The binder covers a mixed surface of TabA, a toxin-antitoxin biofilm protein from Bacillota, made up of several strands, the loops beside them, a helix near the N-terminus and the C-terminal tail. Nothing here has been tested for binding, and all structures and effects come from a model that predicts structure.

Target sequence: MRALFGKEYEMTIEEAVCYLKKQDLAALEVGTYQVNDDFYFMIQEYETKPAENCRLETHNCYADIQWIISGEEEIDTVSRTCLETDEEYDEKRDVAFWKEPEEMCQSILTTGSYAVLPPSIAHKPQMRAGKEACHVKKCVAKVKWQA

Starting sequence of the 75-residue minibinder: MLSEEERRMYRKIEQYLKQFREVAQDIIRRGKEPNFRSLLIVVFGLSEELRERYEEELEERIRETLEEVLEEARR

Modelled complex:
């Protein structure tokens, strides 16, 4: 539900990051945590995967803040402009998948690092940073990004 | 003369600045005003390594890019 008086973007990225910094994320169990109508986050755990088992994705309605609580993973990014669709946007899941371009910006995130991934930036998360899988605990926060 | 590592890092900076420009343009298209701190958080979140090693240059480049985007939007 959306307020008519322009408060739908009230949780800015800066405010969301500030909120997450105040939480003891390491102490939270896996699950979904609703903060308000425009901001929620998930605590996830998984083993990182080889690049061929990861997908390049975007969201339309929310920006992601992907915050490494423990472990290490590579997240690759590229502008969604000029990407070729792999799977069309699914409104129910708020996700589209894209064919990978020749080059992407590779970022290795470790404990305490986070990436902000607005709708215009495609991201390929959960990849192994090295040769071996790594156990990762991660916060994926979703901040409403609609005008 | 730049080392191989330095060349790689400058290519990364250019890739992030391209992404940063598009984020700023998207904010403007949505009828909002981008500001330096929100955009700096986005860039720093994408690369802690770049922040630690190129903080001053990256901040200067981000300010320059934001000014360019805002100037273009006024036309």
């Amino acid at each position: 539900m959306r307020a008519l008086f322009g408060k739908e973007y009230e949780m800015t990225i800066e405010e969301a990051v500030c909120y997450l910094k105040k939480q003891d994320l390491a102490a939270l169990e896996v699950g979904t945590y609703q903060v308000n109508d425009d901001f929620y986050f998930m605590i996830q755990e998984y083993e990182t995967k080889p690049a061929e088992n990861c997908r390049l994705e975007t969201h339309n309605c929310y920006a992601d803040i992907q915050w490494i609580i423990s472990g290490e993973e590579e997240i690759d990014t590229v502008s969604r402009t000029c990407l070729e669709t792999d799977e069309e946007y699914d409104e129910k899941r708020d996700v589209a998948f894209w064919k990978e371009p020749e080059e992407m910006c590779q970022s290795i995130l470790t404990t305490g690092s986070y990436a902000v991934l607005p709708p215009s930036i495609a991201h390929k998360p959960q990849m192994r940073a090295g040769k071996e899988a790594c156990h990762v605990k991660k916060c994926v926060a979703k901040v409403k990004w609609q005008a | 003369m730049l080392s191989e590592e330095e060349r790689r890092m400058y290519r990364k900076i250019e890739q992030y600045l391209k992404q940063f420009r598009e984020v700023a343009q998207d904010i403007i298209r949505r009828g909002k005003e981008p500001n330096f701190r929100s955009l700096l958080i986005v860039v720093f979140g994408l690369s802690e390594e770049l922040r630690e090693r190129y903080e001053e240059e990256l901040e200067e480049r981000i300010r320059e890019t934001l000014e360019e985007v805002l100037e273009e939007a006024r036309r």

Each variant is compared with the parent sequence, the best design up to that point. Substituted residues belong to the binder, and the partners they touch belong to the target.

The first variant is K12H, in helix 1, where Lys12 lies against target Cys105 and hydrogen-bonds to the Gln106 backbone. The predicted effect is negative. The model can no longer place the binder reliably, perhaps because histidine lacks the reach and flexibility of lysine.

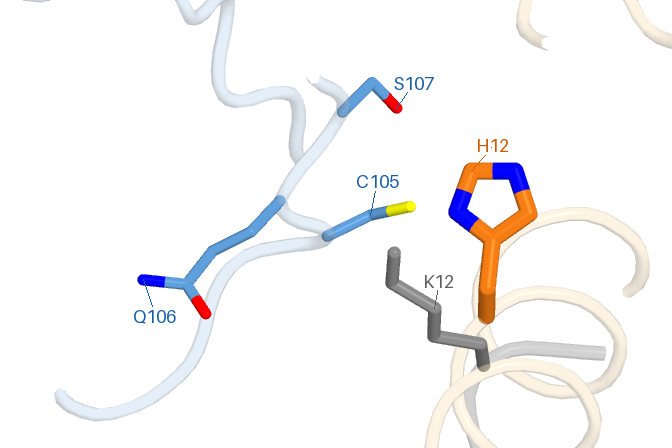
K12H near Cys105, Gln106 and Ser107, with the old side chain gray, the new one orange and target residues blue. In every panel, a dashed line is a polar contact in that particular model; a bond that most other predictions lack is treated as absent in the text.

Next come E22R, K32M, R37D and I41V. Glu22 hydrogen-bonds to target Ser79 and Thr81, and loop residue Lys32 has no stable partner. In helix 2, Arg37 grazes target Glu14 and Ile41 rests on it. Together they have a strongly negative predicted effect. The docking becomes uncertain; plausible causes are the lost acceptor at position 22 and a new acid near Glu14.

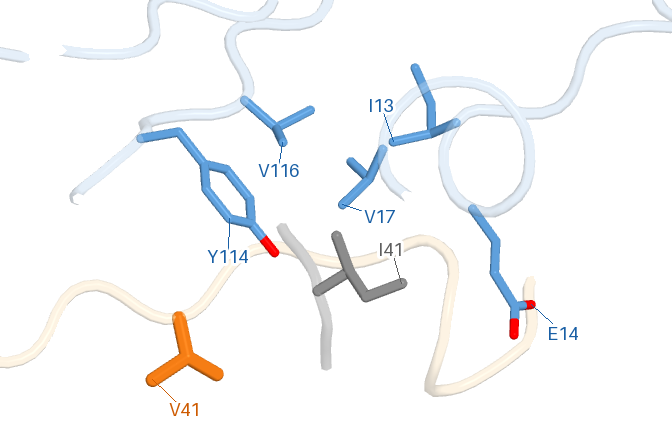
I41V laid onto the parent's pose, with target Ile13, Glu14, Val17, Tyr114 and Val116.

K12L, E22N, V23M and K32I revisit three of those positions and add Val23, which sits against target Pro118 and Ile121. The predicted effect is again strongly negative. No dependable complex emerges, so the substitutions cannot be separated, although leucine cannot make the side-chain hydrogen bond of Lys12.

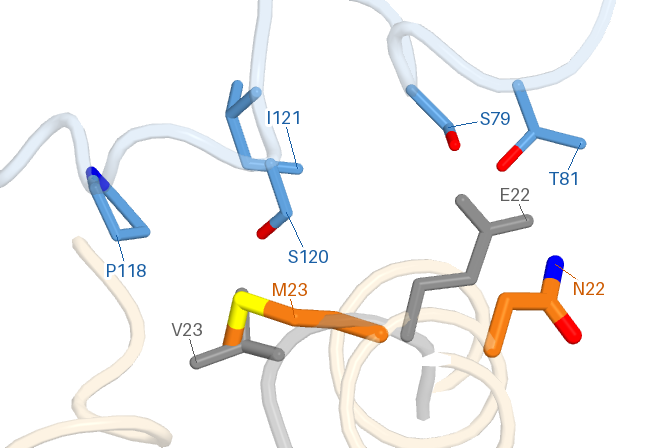
V23M and E22N beside target Ser79, Thr81, Pro118, Ser120 and Ile121.

Another variant combines Q19Y, E22M, R30H and L46Q. Gln19 hydrogen-bonds to target Thr77 and touches Val78 and Ile121, Glu22 pairs with Ser79 and Thr81, Arg30 lies along Trp145 and Ala147, and the Leu46 backbone bonds to Ser107. The prediction is negative, with the binder's position unresolved. Methionine's inability to replace the hydrogen bonds of Glu22 may contribute.

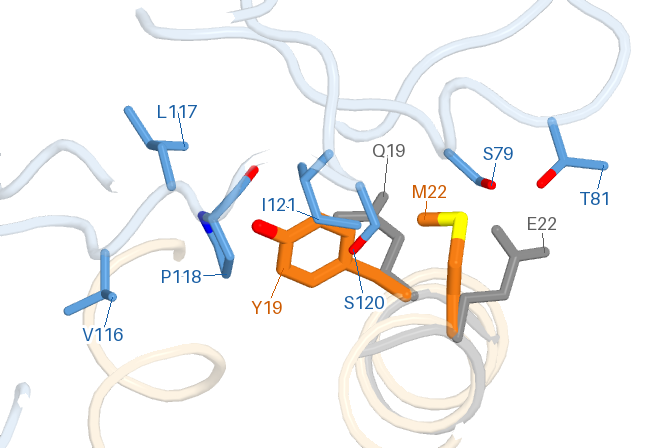
Q19Y and E22M laid onto the parent's pose, near target Ser79, Thr81, Pro118 and Ile121.

Q15E, Q19N, S38N and G45Y alter Gln15 on target Cys105, Gln19 at Thr77, Ser38 at the edge of Glu14, and Gly45, which pairs backbone to backbone with Ala115. A large negative effect is predicted, and the placement is unreliable. Asparagine may be too short at position 19, or the loop may not tolerate tyrosine in place of glycine.

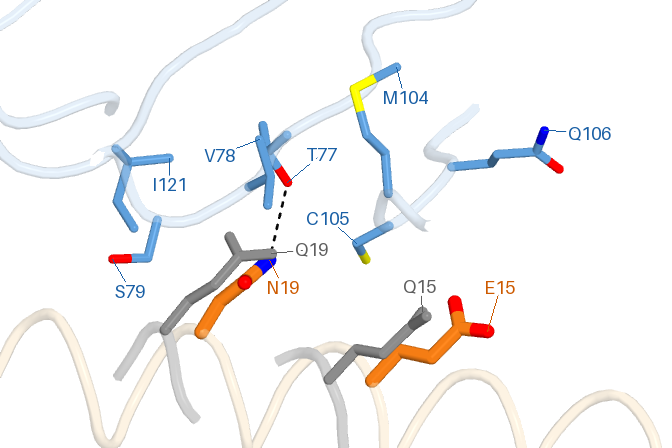
Q19N and Q15E near target Thr77, Val78, Met104, Cys105 and Ile121.

K12S, V23I, R30E and E48D change the residues facing target Cys105, Pro118 and Trp145, along with Glu48 of helix 3, which hydrogen-bonds to Ser113. Their predicted effect is negative. Again no trustworthy arrangement appears, and the loss of Lys12 could be sufficient, given the result for K12H.

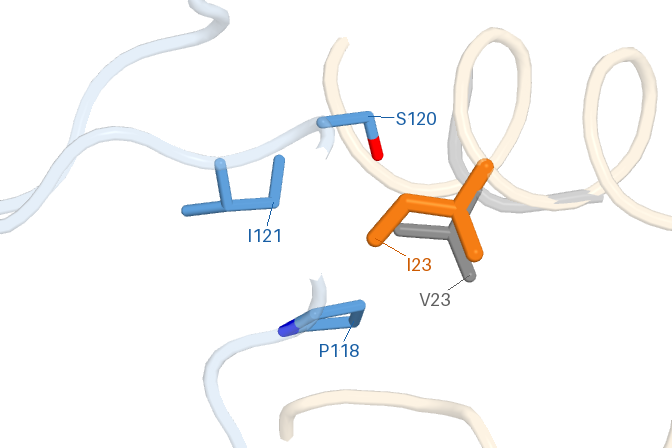
V23I laid onto the parent's pose, with target Pro118, Ser120 and Ile121.

K32E reverses the charge of a loop residue with no lasting partner. The predicted effect is neutral. The binder shifts, and Glu32 brushes target Leu4, Tyr9, Gln146 and Ala147, while the Lys12–Gln106 and Glu22–Thr81 hydrogen bonds and the Ile27–Trp145 contact disappear. Gains and losses may cancel, and the parent sequence stays.

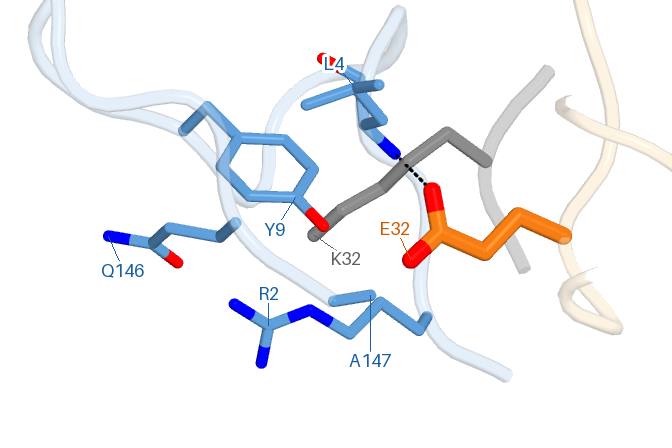
K32E with target Arg2, Leu4, Tyr9, Gln146 and Ala147.

K32E is then combined with Y16K, S38T and L46S. Tyr16 touches target Cys105 and hydrogen-bonds to Ser107, Ser38 skims Glu14, and Leu46 bonds to Ser107 through its backbone. This time the predicted effect is positive, and all four substitutions enter the parent sequence. In a shifted pose, Lys16 keeps the Cys105 contact, Glu32 meets Phe5 and Thr38 grazes Ile13. Ser46 settles against Ser113 and Tyr114, bonding to the Tyr114 backbone with both its own backbone and its hydroxyl. A small polar residue seems suited to this strand, though its contribution is not isolated.

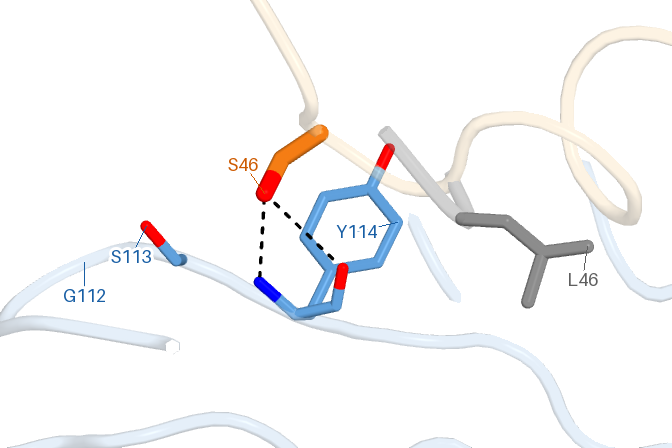
L46S with the old binder laid onto the new pose, beside target Gly112, Ser113 and Tyr114.

D26A, E32M, R37K and V42A follow. In the new parent, Asp26 lightly touches target Ser120 and Trp145, Glu32 rests on Phe5, Arg37 forms a salt bridge with Glu14, and Val42 covers Val116 and Pro118. The model predicts a negative effect. Met32 reaches Lys7, Glu8 and Tyr9, and Arg30 gains a bond to the Gln146 backbone, but Lys37 loses the salt bridge, Ala42 loses Pro118 and Ala26 loses Trp145. Those losses probably outweigh the gains.

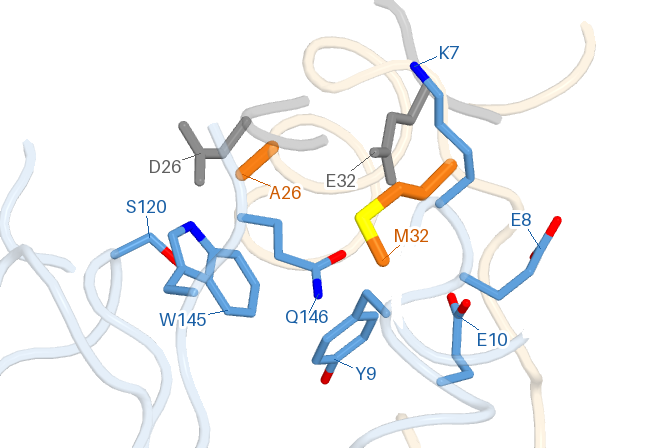
E32M and D26A near target Lys7, Glu8, Tyr9, Ser120 and Trp145.

With K12L, Q19F, I41H and V42E, the residues replaced are Lys12 at target Cys105 and Gln106, Gln19 at Thr77 and Ile121, Ile41 at Glu14, and Val42 at Val116 and Pro118. The predicted effect is strongly negative, and the model finds no convincing way to dock the binder. Phenylalanine cannot keep the Thr77 hydrogen bond, and Glu42 would put charge on a nonpolar patch, so several causes are possible.

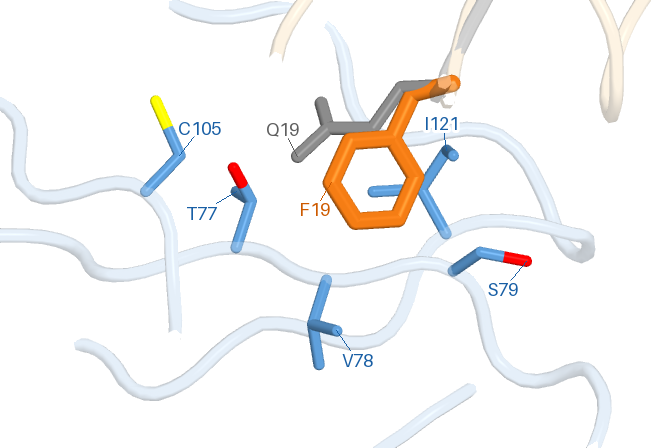
Q19F laid onto the parent's pose, among target Thr77, Val78, Ser79, Cys105 and Ile121.

V23T swaps a methyl for a hydroxyl where Val23 touches target Pro118, Ile121 and Trp145. On its own it has a positive predicted effect, and it is carried forward. Thr23 gives up Pro118 and Ile121 but stays against Trp145 and hydrogen-bonds to Ser120, while binder Arg30 gains a bond to the Asn60 backbone. Threonine probably works by giving Ser120 a polar partner with little change in size.

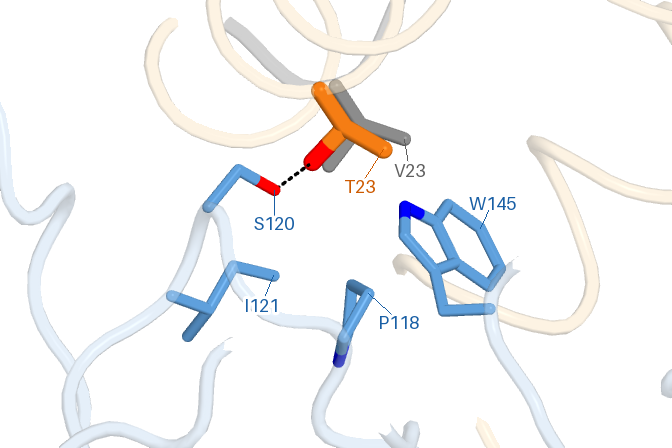
V23T beside target Pro118, Ser120, Ile121 and Trp145.

V42I adds one carbon to the side chain lying on target Val116 and Pro118. Here the predicted effect is negative. Ile42 touches the same two residues, so the contacts do not explain the result.

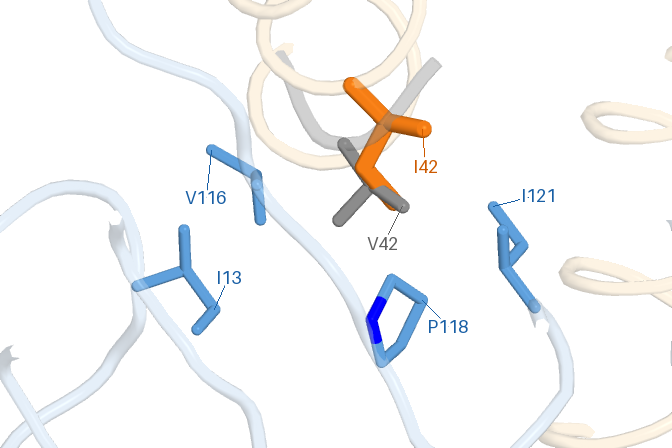
V42I with target Ile13, Val116, Pro118 and Ile121.

Q15N, K16H, I27V and S46Q are tested together. Gln15 bonds to the target Met104 backbone and, like Lys16, touches Cys105; Ile27 leans on Trp145, and Ser46 is paired with Tyr114. The effect is predicted to be strongly negative. The binder moves, Asn15 loses its partners, and Gln46 trades Tyr114 for bonds to Ser107 and Val116. His16 and Val27 keep their contacts, which suggests that positions 15 and 46 are the likelier causes.

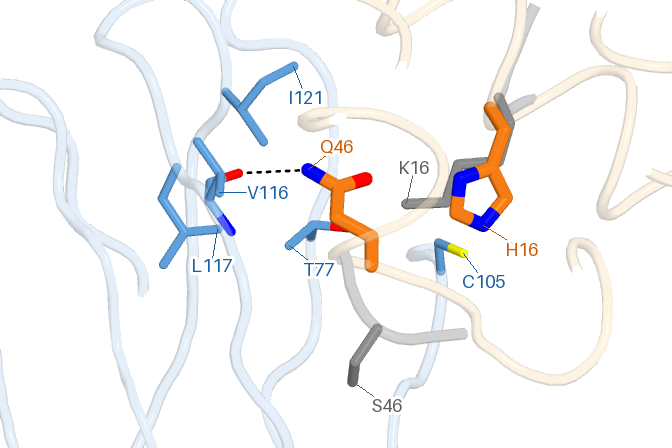
S46Q and K16H with the old binder laid onto the new pose, near target Thr77, Cys105, Val116 and Ile121.

The next variant carries E22D, E32R, V42I and S47D. Glu22 touches target Ser79 and bonds to Thr81, Glu32 just reaches Lys7 and Ala147, Val42 covers Val116 and Pro118, and loop residue Ser47 has no regular partner. The predicted effect is positive, making this the parent sequence. Asp22 hydrogen-bonds to both Ser79 and Thr81, Arg32 lies against Glu8 and Tyr9, Ile42 adds Trp145, and Asp47 stays free. Binder Gln19, Arg30 and Asn35 also gain contacts. The shorter acid may fit the two hydroxyls better, and arginine may suit the nearby acid. Since V42I alone is unfavorable, either its value depends on context or the others compensate for it.

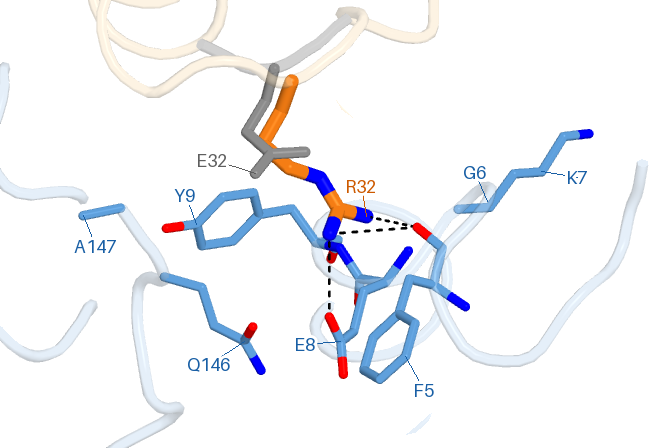
E32R near target Phe5, Lys7, Glu8, Tyr9 and Ala147.

Q19Y, R30L, N35W and T38M replace four hydrogen-bonding residues: Gln19 at target Thr77, Arg30 at the Asn60 and Trp145 backbones, and Asn35 and Thr38 at Glu10. The predicted effect is large and negative. Tyr19 bonds to Thr77 and Val78, but Leu30 keeps only packing contacts, Trp35 has no partner, and Met38 moves to Ile13. Binder Lys16 also loses Cys105, and Asp22 its Thr81 bond. The broken polar network is the likely cost.

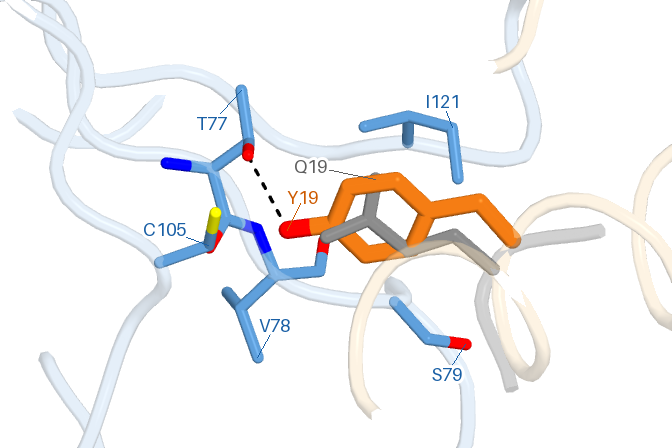
Q19Y among target Thr77, Val78, Ser79, Cys105 and Ile121.

Q15I, Q19T, T23S and T38H alter the binder's contacts with target Cys105, Thr77, Ser120 and Glu10, respectively. A strongly negative effect is predicted. Ile15 spreads over Val78 and Glu103 to Cys105, Ser23 keeps the Ser120 bond, and binder Arg11 gains a salt bridge to Glu103. However, Thr19 retains only Ile121 and His38 merely brushes Ile13, so the extra packing apparently cannot offset the lost hydrogen bonds.

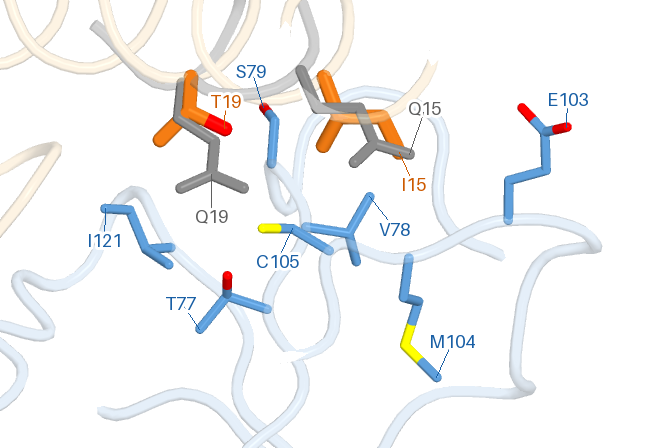
Q19T and Q15I near target Thr77, Val78, Glu103, Met104, Cys105 and Ile121.

In the variant with Q15L, R32Q, R37F and T38N, the outgoing residues are Gln15 on target Cys105, Arg32 on Glu8 and Tyr9, Arg37 at the fringe of Glu14, and Thr38 on Glu10. The prediction comes out negative. Leu15 adds Glu103 and Phe37 stays marginal, while Gln32 turns to Gln146 and Asn38 bonds to the Glu14 backbone. Binder Asn35 loses its packing against Glu10, and Arg30 its Asn60 bond. A looser hold on the target's N-terminal helix may be responsible.

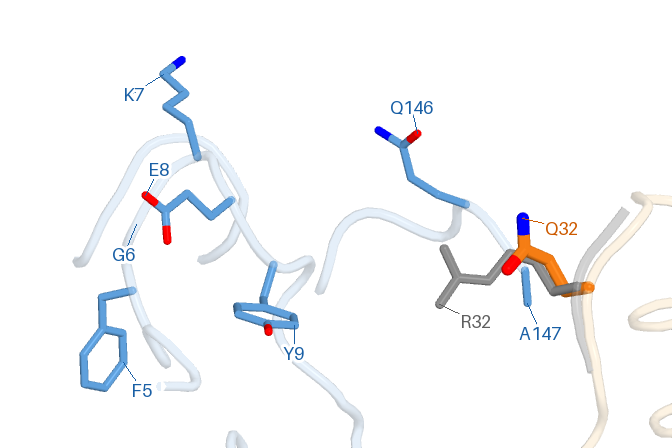
R32Q near target Glu8, Tyr9, Gln146 and Ala147.

The best design is therefore the parent sequence carrying Y16K, E22D, V23T, K32R, S38T, V42I, L46S and S47D. Its predicted improvement over the start is large, and its interface is modelled with confidence.

Final sequence: MLSEEERRMYRKIEQKLKQFRDTAQDIIRRGREPNFRTLLIIVFGSDEELRERYEEELEERIRETLEEVLEEARR

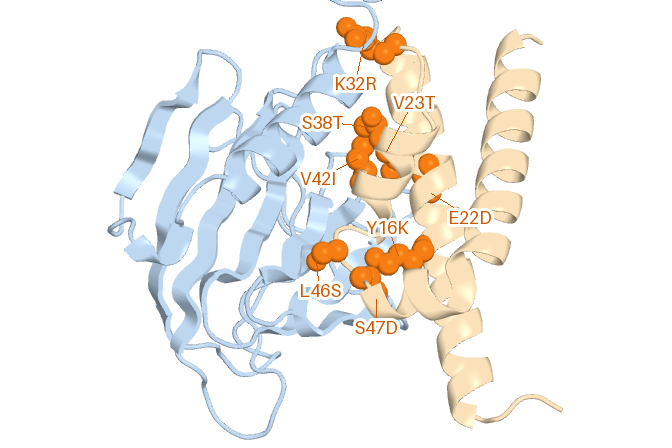
The final complex, with the target pale blue, the binder pale orange and side chains that differ from the start as orange spheres.

Against TabA, the predictions favor a first helix with long side chains at positions 12, 15 and 16 around target Cys105, followed by well-sized polar groups: Gln19 for Thr77, Asp22 for Ser79 and Thr81, and Thr23 for Ser120. Binder Asp26, Ile27 and Arg30 surround target Trp145. Further along, they favor Arg32, Asn35 and Thr38 against target Glu8 to Glu10, Ile41 against Glu14, a branched nonpolar residue at position 42 over Val116 and Pro118, and a small hydroxyl at position 46 for the Tyr114 backbone. They argue against histidine at position 12 and, less directly because the evidence comes from combined substitutions, against replacing Gln19, removing the acid at position 22, or trading the hydrogen bonds of positions 30, 38 and 46 for bulk or nonpolar contact.